A nanobody against a RinA family phage regulator

The surface this nanobody covers is mostly helical. One long helix offers a hydrophobic patch at each end with a strip of charged and polar side chains between them, and neighboring helices extend one of those patches. It belongs to a RinA family phage transcriptional regulator from Methylomusa anaerophila, of which this sequence may be a single domain. All structures and binding outcomes here are computed, and none has been measured.

Target: MAVCIKKHRLSKNTFKYVEQEIRQYKNNLKELSRLKNDIILETPEKQEGRSNSVGNSTASKAVKISMDRKIIELEKIQKAIEKTYHRLCHDKQSIMEEYWQSRYTTAGLAYKLGVDERTIRRWKQYIVYSVAAELNYL

Starting nanobody: EVQLQESGGGLVQAGGSLRLSCAASGSISSDDPAGWYRQAPGKQREVVAVIYDDGDTKYVDSVKGRFTISRDNAKNTVYLQMNSLKPEDTAVYYCNVEIISFPPYDEWGKGTLVTVSS

Predicted structure:
Amino acid sequence: MAVCIKKHRLSKNTFKYVEQEIRQYKNNLKELSRLKNDIILETPEKQEGRSNSVGNSTASKAVKISMDRKIIELEKIQKAIEKTYHRLCHDKQSIMEEYWQSRYTTAGLAYKLGVDERTIRRWKQYIVYSVAAELNYL
Amino acid sequence: EVQLQESGGGLVQAGGSLRLSCAASGSISSDDPAGWYRQAPGKQREVVAVIYDDGDTKYVDSVKGRFTISRDNAKNTVYLQMNSLKPEDTAVYYCNVEIISFPPYDEWGKGTLVTVSS
Repeated sequence: MAVCIKKHRLSKNTFKYVEQEIRQYKNNLKELSRLKNDIILETPEKQEGRSNSVGNSTASKAVKISMDRKIIELEKIQKAIEKTYHRLCHDKQSIMEEYWQSRYTTAGLAYKLGVDERTIRRWKQYIVYSVAAELNYL
Repeated sequence: EVQLQESGGGLVQAGGSLRLSCAASGSISSDDPAGWYRQAPGKQREVVAVIYDDGDTKYVDSVKGRFTISRDNAKNTVYLQMNSLKPEDTAVYYCNVEIISFPPYDEWGKGTLVTVSS
């Protein structure tokens, strides 16, 4: 029995925050790409007179990327969403792809999937809670 | 599935110009970042230029002012105009598109050789 169900409720604000992060998934991926490229393409810093102590500027930039707080934050959110996506059945994956990432309305998606709109709303709630769990909000 | 095919490489004298093209089969979105990378013999692959959905571009310092990345979404094609070529630009050039998906993944072309003779 899953006795831990319903012990942790999201506040209205946390629910909205997590849903917004799901909605912004594609934008967050573009921002992540831009942040990493900004580091990779910055002018190389002068290194102390060693040519190969930690490797080269590529290795130094990899360390910078791994330590950037915004990159870490976005990757944490990205990973939670991706992990949730892979656990979802096909119908719920369609919510992530078409409702949040595309412009399908609730009614349009309900029609496409052969379910009523209440079912779509219930599946959205399930997905938001699943992502919140991956982010340790529950 | 998206496949990328580069063209336009070849042998050119220093100071010359080449235009690389990268045609995509299948759907890519204007939202998907695109770029050109190169790999010289004995070196790691490096980013040369990137173009984002808002038209913003970034370049490695060694090519700024000489290379221009551009994108034609109607033709599903990314370009790299290379002017004032130097022997140091000799490399295999690869097209890249970061496909925004769950998870995101990189799609790479097979590469096109650019040789700049002195």

Numbering runs sequentially along each chain, without an antibody scheme. In the starting model, the binder's CDR1 and CDR2 aspartates pair with target K30 and R34, its framework meets target L41 and T43, and its CDR3 reaches over target Y25 and L29. Each candidate is made from the running best and compared with it.

The first candidate, D31→Y/V50→A/Y52→E in CDR1 and CDR2, is disfavored by the calculation. It gives up the D31 salt bridge to target K30 and the Y52 ring, which lay against target R34 and hydrogen-bonded to N37; V50 only grazed N37. No reliable pose emerges, so the individual changes cannot be weighed.

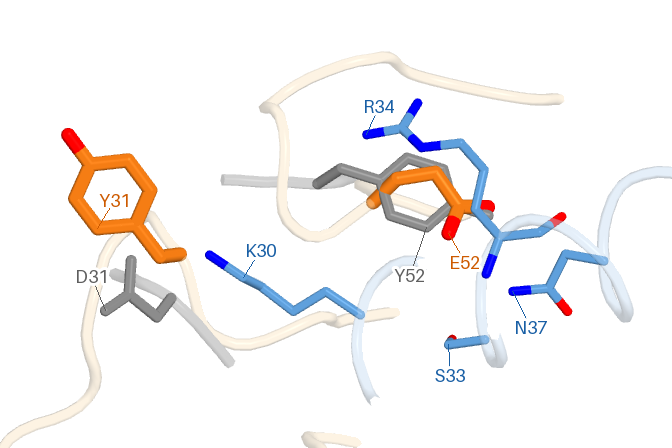
D31→Y and Y52→E laid onto the earlier pose near target K30, S33, R34 and N37, with old side chains gray, new ones orange and target residues blue. Dashes in these pictures mark polar contacts in a single prediction; the text goes by what most predictions agree on, which may be fewer bonds.

E98→I/F102→L/P104→E, all in CDR3, is strongly disfavored and cannot be placed with confidence. E98 had hydrogen-bonded to target S33, P104 had rested on L29, and F102 had sat among Y25, I81, Y85, M96 and Q101. Leucine may fill that pocket less well, and glutamate at 104 could repel nearby target E82.

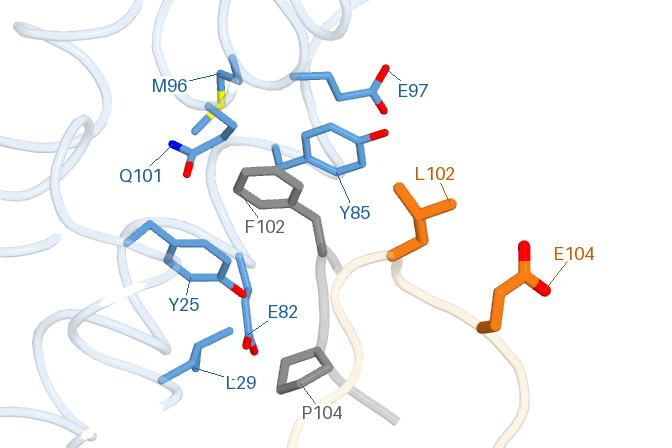
F102→L and P104→E laid onto the earlier pose, with target Y25, L29, E82, Y85 and M96.

With P33→A in CDR1 and P104→L in CDR3, the calculation strongly disfavors the design. The binder's P33 only brushed target S33, while P104 covered target L29. Removing both prolines may loosen the loops, but the resulting pose is too uncertain to say.

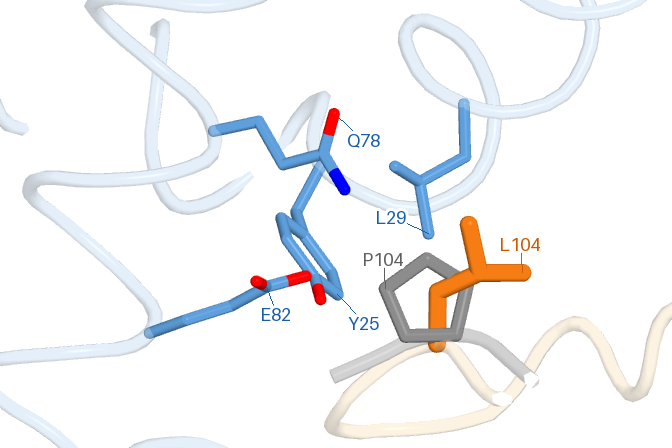
P104→L beside target Y25, L29, Q78 and E82.

Y59→F/S101→D/F102→N, spanning CDR2 and CDR3, is also heavily disfavored, with no settled pose. Y59 was marginal against target L41, and S101 had a backbone hydrogen bond with target Y25. Asparagine at 102 offers a small polar group to a largely hydrophobic pocket, a plausible cost, though not one tested alone.

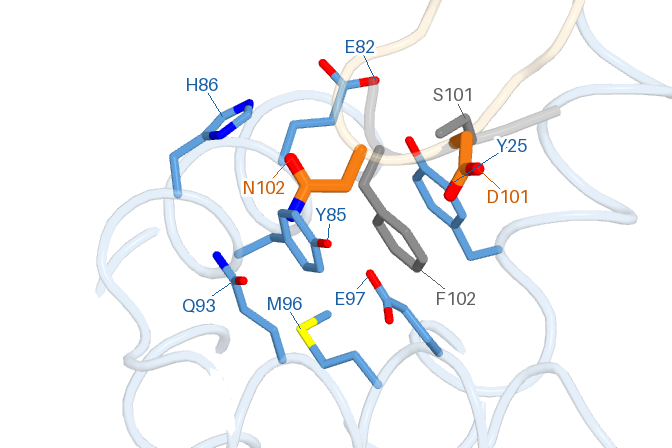
F102→N and S101→D laid onto the earlier pose, with target Y25, E82, Y85 and M96.

The single CDR3 change E98→Y is strongly favored by the calculation and becomes the running best. Glutamate offered a hydrogen bond to target S33, whereas tyrosine lies against both S33 and L29, and the binder's I100 gains contact with target K30. A broad ring probably covers this part of the helix better, and spares the cost of partly burying a charge.

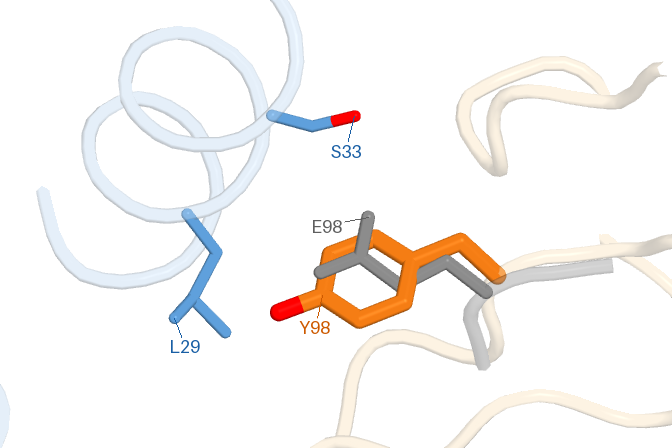
E98→Y with target L29 and S33.

P33→V/P104→I, in CDR1 and CDR3, is disfavored by a wide margin. Valine loses the contact with target K30 that proline makes in the running best. Isoleucine keeps target L29 and adds packing and a backbone hydrogen bond with Y25, but the binder's I100 leaves L29 and S101 loses its own bond with Y25. The local gain seems to come at the expense of the rest of the loop.

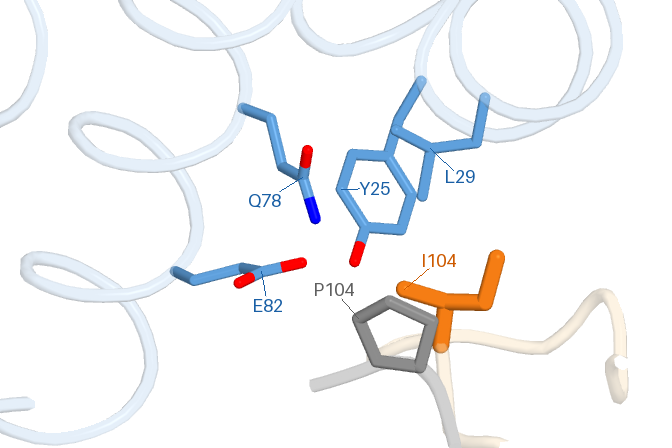
P104→I with target Y25, L29, Q78 and E82.

The calculation favors Y52→R/F102→M, in CDR2 and CDR3, and both changes are carried forward. Arginine stays against target R34 and trades the N37 hydrogen bond for a salt bridge to D38. Flexible methionine keeps phenylalanine's contacts with target Y25, Y85, M96 and Q101, though not E97. The binder's V50 gains target N37 and L41, while the salt bridges from D53 to target K30 and from D54 and D56 to R34 disappear. With such mixed exchanges, neither change can claim the gain.

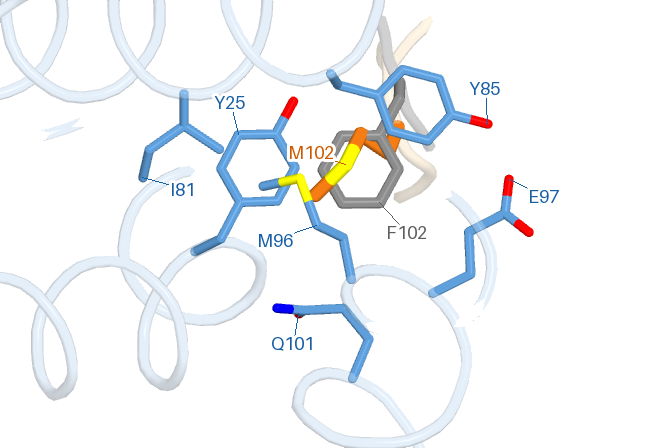
F102→M among target Y25, I81, Y85, M96, E97 and Q101.

S101→H in CDR3 makes no appreciable difference to the calculation, so serine stays. Serine only skims target Y25, K26 and L29, and histidine likewise skims Y25 and L29. This side chain appears to contribute little.

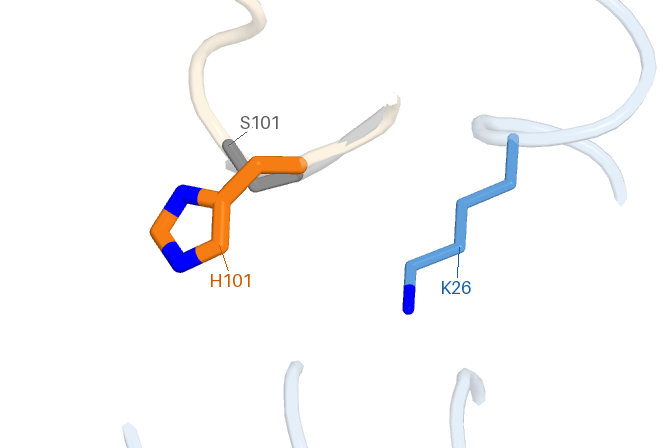
S101→H near target K26.

D53→E/S101→Y/P103→A, across CDR2 and CDR3, is strongly disfavored. D53 had been touching target K30 and pairing with R34, S101 was peripheral, and P103 lay against target E82 and H86. Alanine might weaken the CDR3 turn, but there is no dependable pose to check.

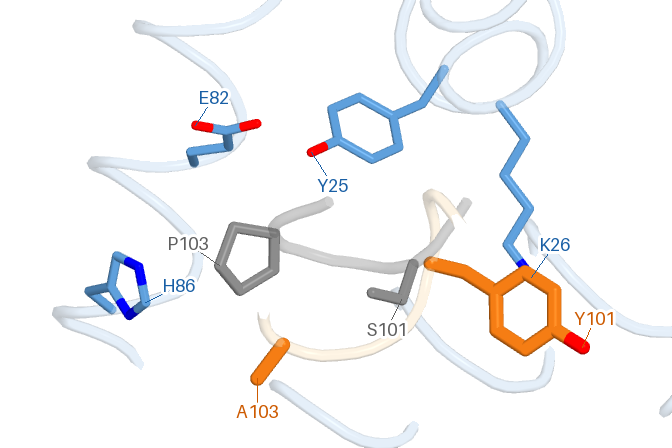
S101→Y and P103→A laid onto the earlier pose, with target Y25, K26, E82 and H86.

On its own, I100→A in CDR3 is strongly disfavored. Isoleucine spans target K26, L29 and K30, while alanine reaches only L29, and the binder's Y98 shifts its contact from target S33 to L29. Lysines have long hydrocarbon stems, and covering them is probably much of what isoleucine contributes.

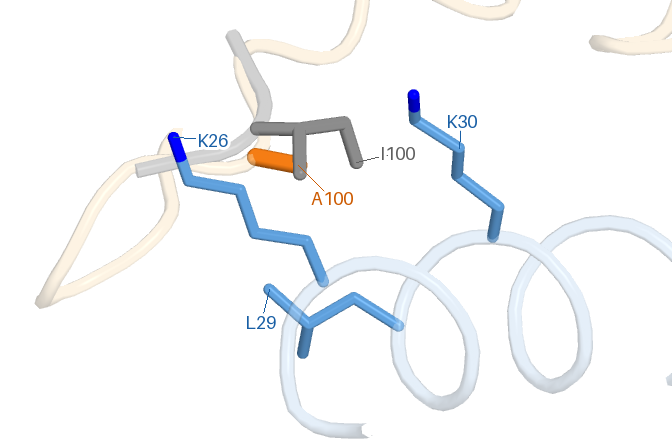
I100→A against target K26, L29 and K30.

The calculation also strongly disfavors R52→K/S101→Y/M102→W, in CDR2 and CDR3. Lysine keeps the charge that paired with target D38, but the other changes add bulky rings beside target Y25 and in the pocket methionine occupied. Crowding is possible, though the unresolved pose leaves this a guess.

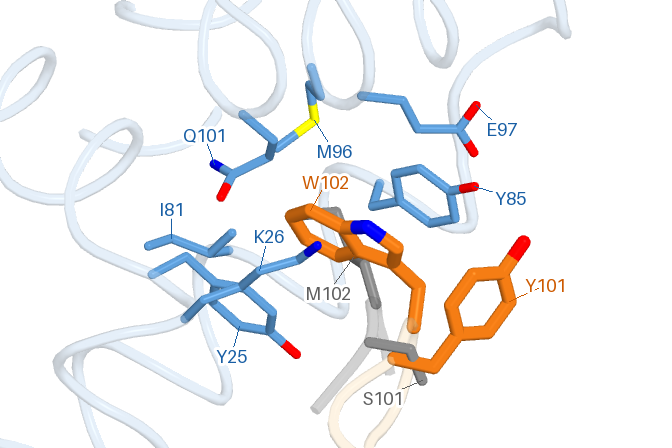
M102→W and S101→Y with target Y25, K26, I81, Y85 and M96.

P33→I/R52→Y/P104→R, one change in each CDR, is favored and becomes the running best. I33 rests against target K30, where proline made only a glancing contact with S33. The restored Y52 exchanges the target D38 salt bridge for the N37 hydrogen bond, and the bridges from D53 to target K30 and from D54 and D56 to R34 return. R104 keeps target L29, adds a backbone hydrogen bond with Y25 and forms a salt bridge with E82. Its long stem and charged tip suit a leucine next to a glutamate, although the gain belongs to the whole set.

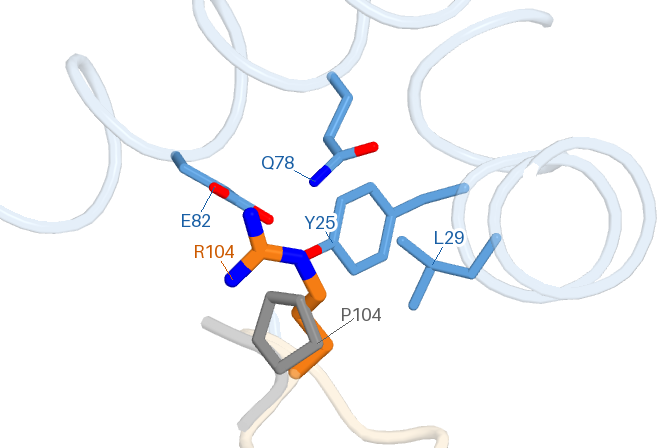
P104→R with target Y25, L29, Q78 and E82.

S101→T/P103→Y in CDR3 is heavily disfavored and yields no trustworthy pose. S101 was hardly engaged, while P103 now sits against target Y85. A branched residue on one side of M102 and the loss of proline on the other may disturb the loop tip.

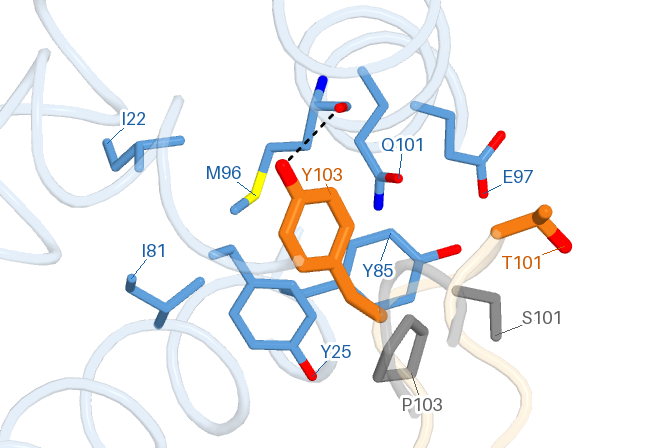
P103→Y and S101→T with target I22, Y25, I81, Y85 and M96.

Another CDR3 candidate, Y98→I/P103→I/R104→P, is disfavored by the calculation. I98 scarcely reaches target S33, which the ring had covered. P104 retains target L29 but loses Y25 and E82, and the binder's M102 loses target I81. I103 adds target H86 to its Y85 contact, which apparently does not compensate.

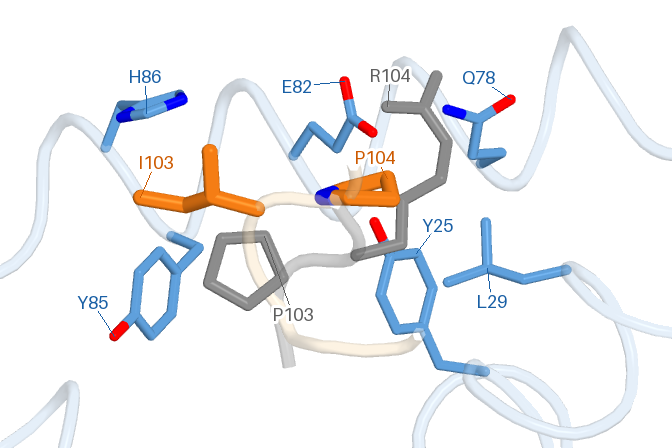
R104→P and P103→I with target Y25, L29, E82, Y85 and H86.

V50→S in CDR2 with I100→W in CDR3 is strongly disfavored, leaving the binder's placement uncertain. V50 was only lightly touching target N37. Tryptophan may be too large for the space isoleucine filled over target K26, L29 and K30, though the serine could also contribute.

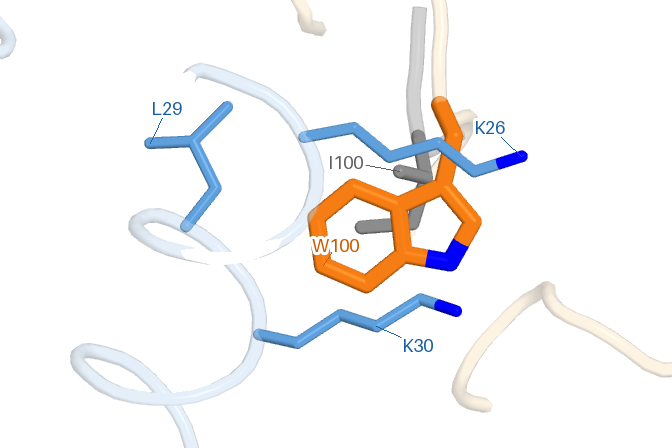
I100→W beside target K26, L29 and K30.

The lone change M102→S, at the CDR3 tip, is strongly disfavored too. Methionine nestled among target Y25, I81, Y85, M96 and E97, and with serine no convincing pose is found. This suggests that a side chain large enough to fill the pocket anchors the interface.

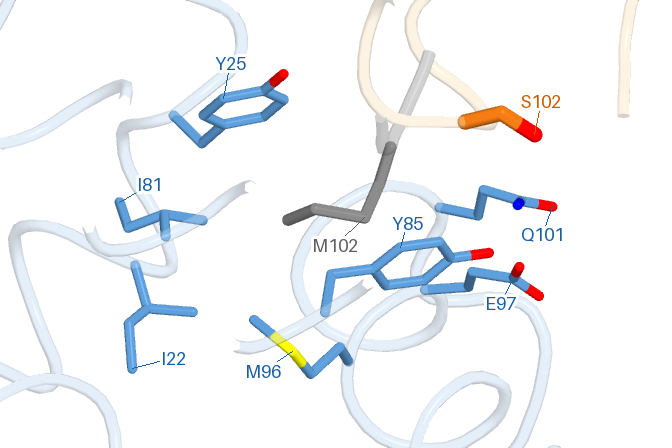
M102→S with target Y25, I81, Y85, M96 and E97.

The calculation disfavors Y52→I/D56→S/I100→R, in CDR2 and CDR3. The nanobody adopts a different pose. I52 leaves target R34 and N37 and just brushes I72, and S56 has no steady partner in place of R34. R100 lies against target N136 and Y137, hydrogen-bonding to the backbone of L135 and N136. In the original pose, arginine would have faced target K26 and K30, so repulsion may help explain the move.

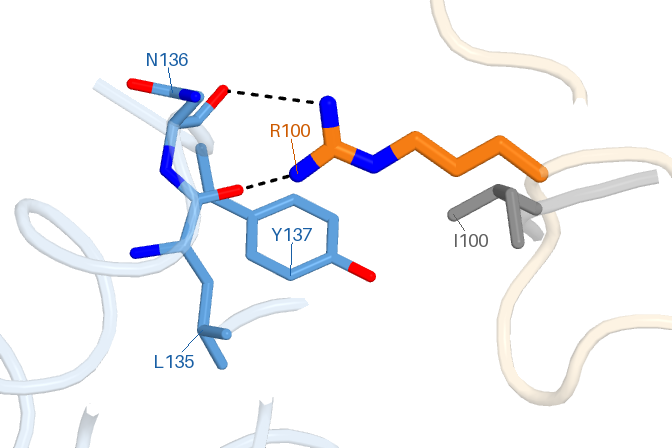
I100→R near target L135, N136 and Y137, with the old binder laid onto the new pose.

D53→W/R104→Q, in CDR2 and CDR3, is neither favored nor disfavored, and the running best stands. Tryptophan replaces the salt bridge to target K30 with packing against K30 and R34, while the binder's I33 loses K30. Glutamine keeps target Y25 and L29 and meets E82 with a hydrogen bond. Neither charge seems indispensable when other contacts take its place, though the two effects could be cancelling.

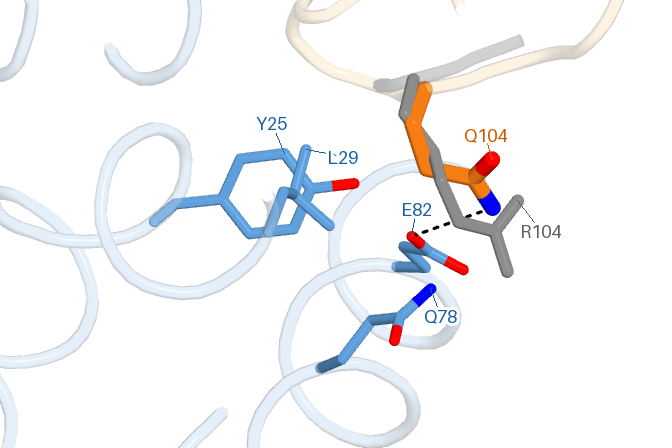
R104→Q with target Y25, L29, Q78 and E82.

The best design overall carries P33→I/E98→Y/F102→M/P104→R, with position 52 back at its original tyrosine. It is strongly favored over the start, and its predicted interface is confident.

Final nanobody: EVQLQESGGGLVQAGGSLRLSCAASGSISSDDIAGWYRQAPGKQREVVAVIYDDGDTKYVDSVKGRFTISRDNAKNTVYLQMNSLKPEDTAVYYCNVYIISMPRYDEWGKGTLVTVSS

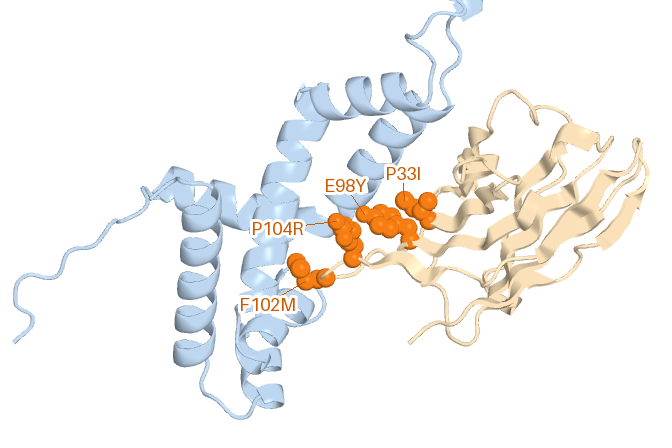
The whole final complex, with the target pale blue, the binder pale orange and side chains that differ from the start as orange spheres.

Against this target, the predictions favor a CDR3 that covers the hydrophobic surface closely. The firmest evidence, from single changes, supports tyrosine at binder position 98 over target S33, isoleucine at 100 across K26, L29 and K30, and a substantial side chain at 102 in the pocket of Y25, I81, Y85 and M96. Methionine and phenylalanine both serve there.

Less directly, the predictions favor keeping proline at binder position 103 and giving 104 a long polar side chain, arginine or glutamine, that reaches past target L29 to E82. In the final model, binder I33, D31 and D53 meet target K30, D54 and D56 pair with R34, Y52 bonds to N37, K58 pairs with D38, and the framework covers L41 and T43. Binder position 101 tolerates histidine as well as serine. The clearest thing to avoid is shrinking 100 or 102. Tryptophan at either, arginine at 100 and glutamate at 104 also look unpromising, although each is seen only alongside other changes.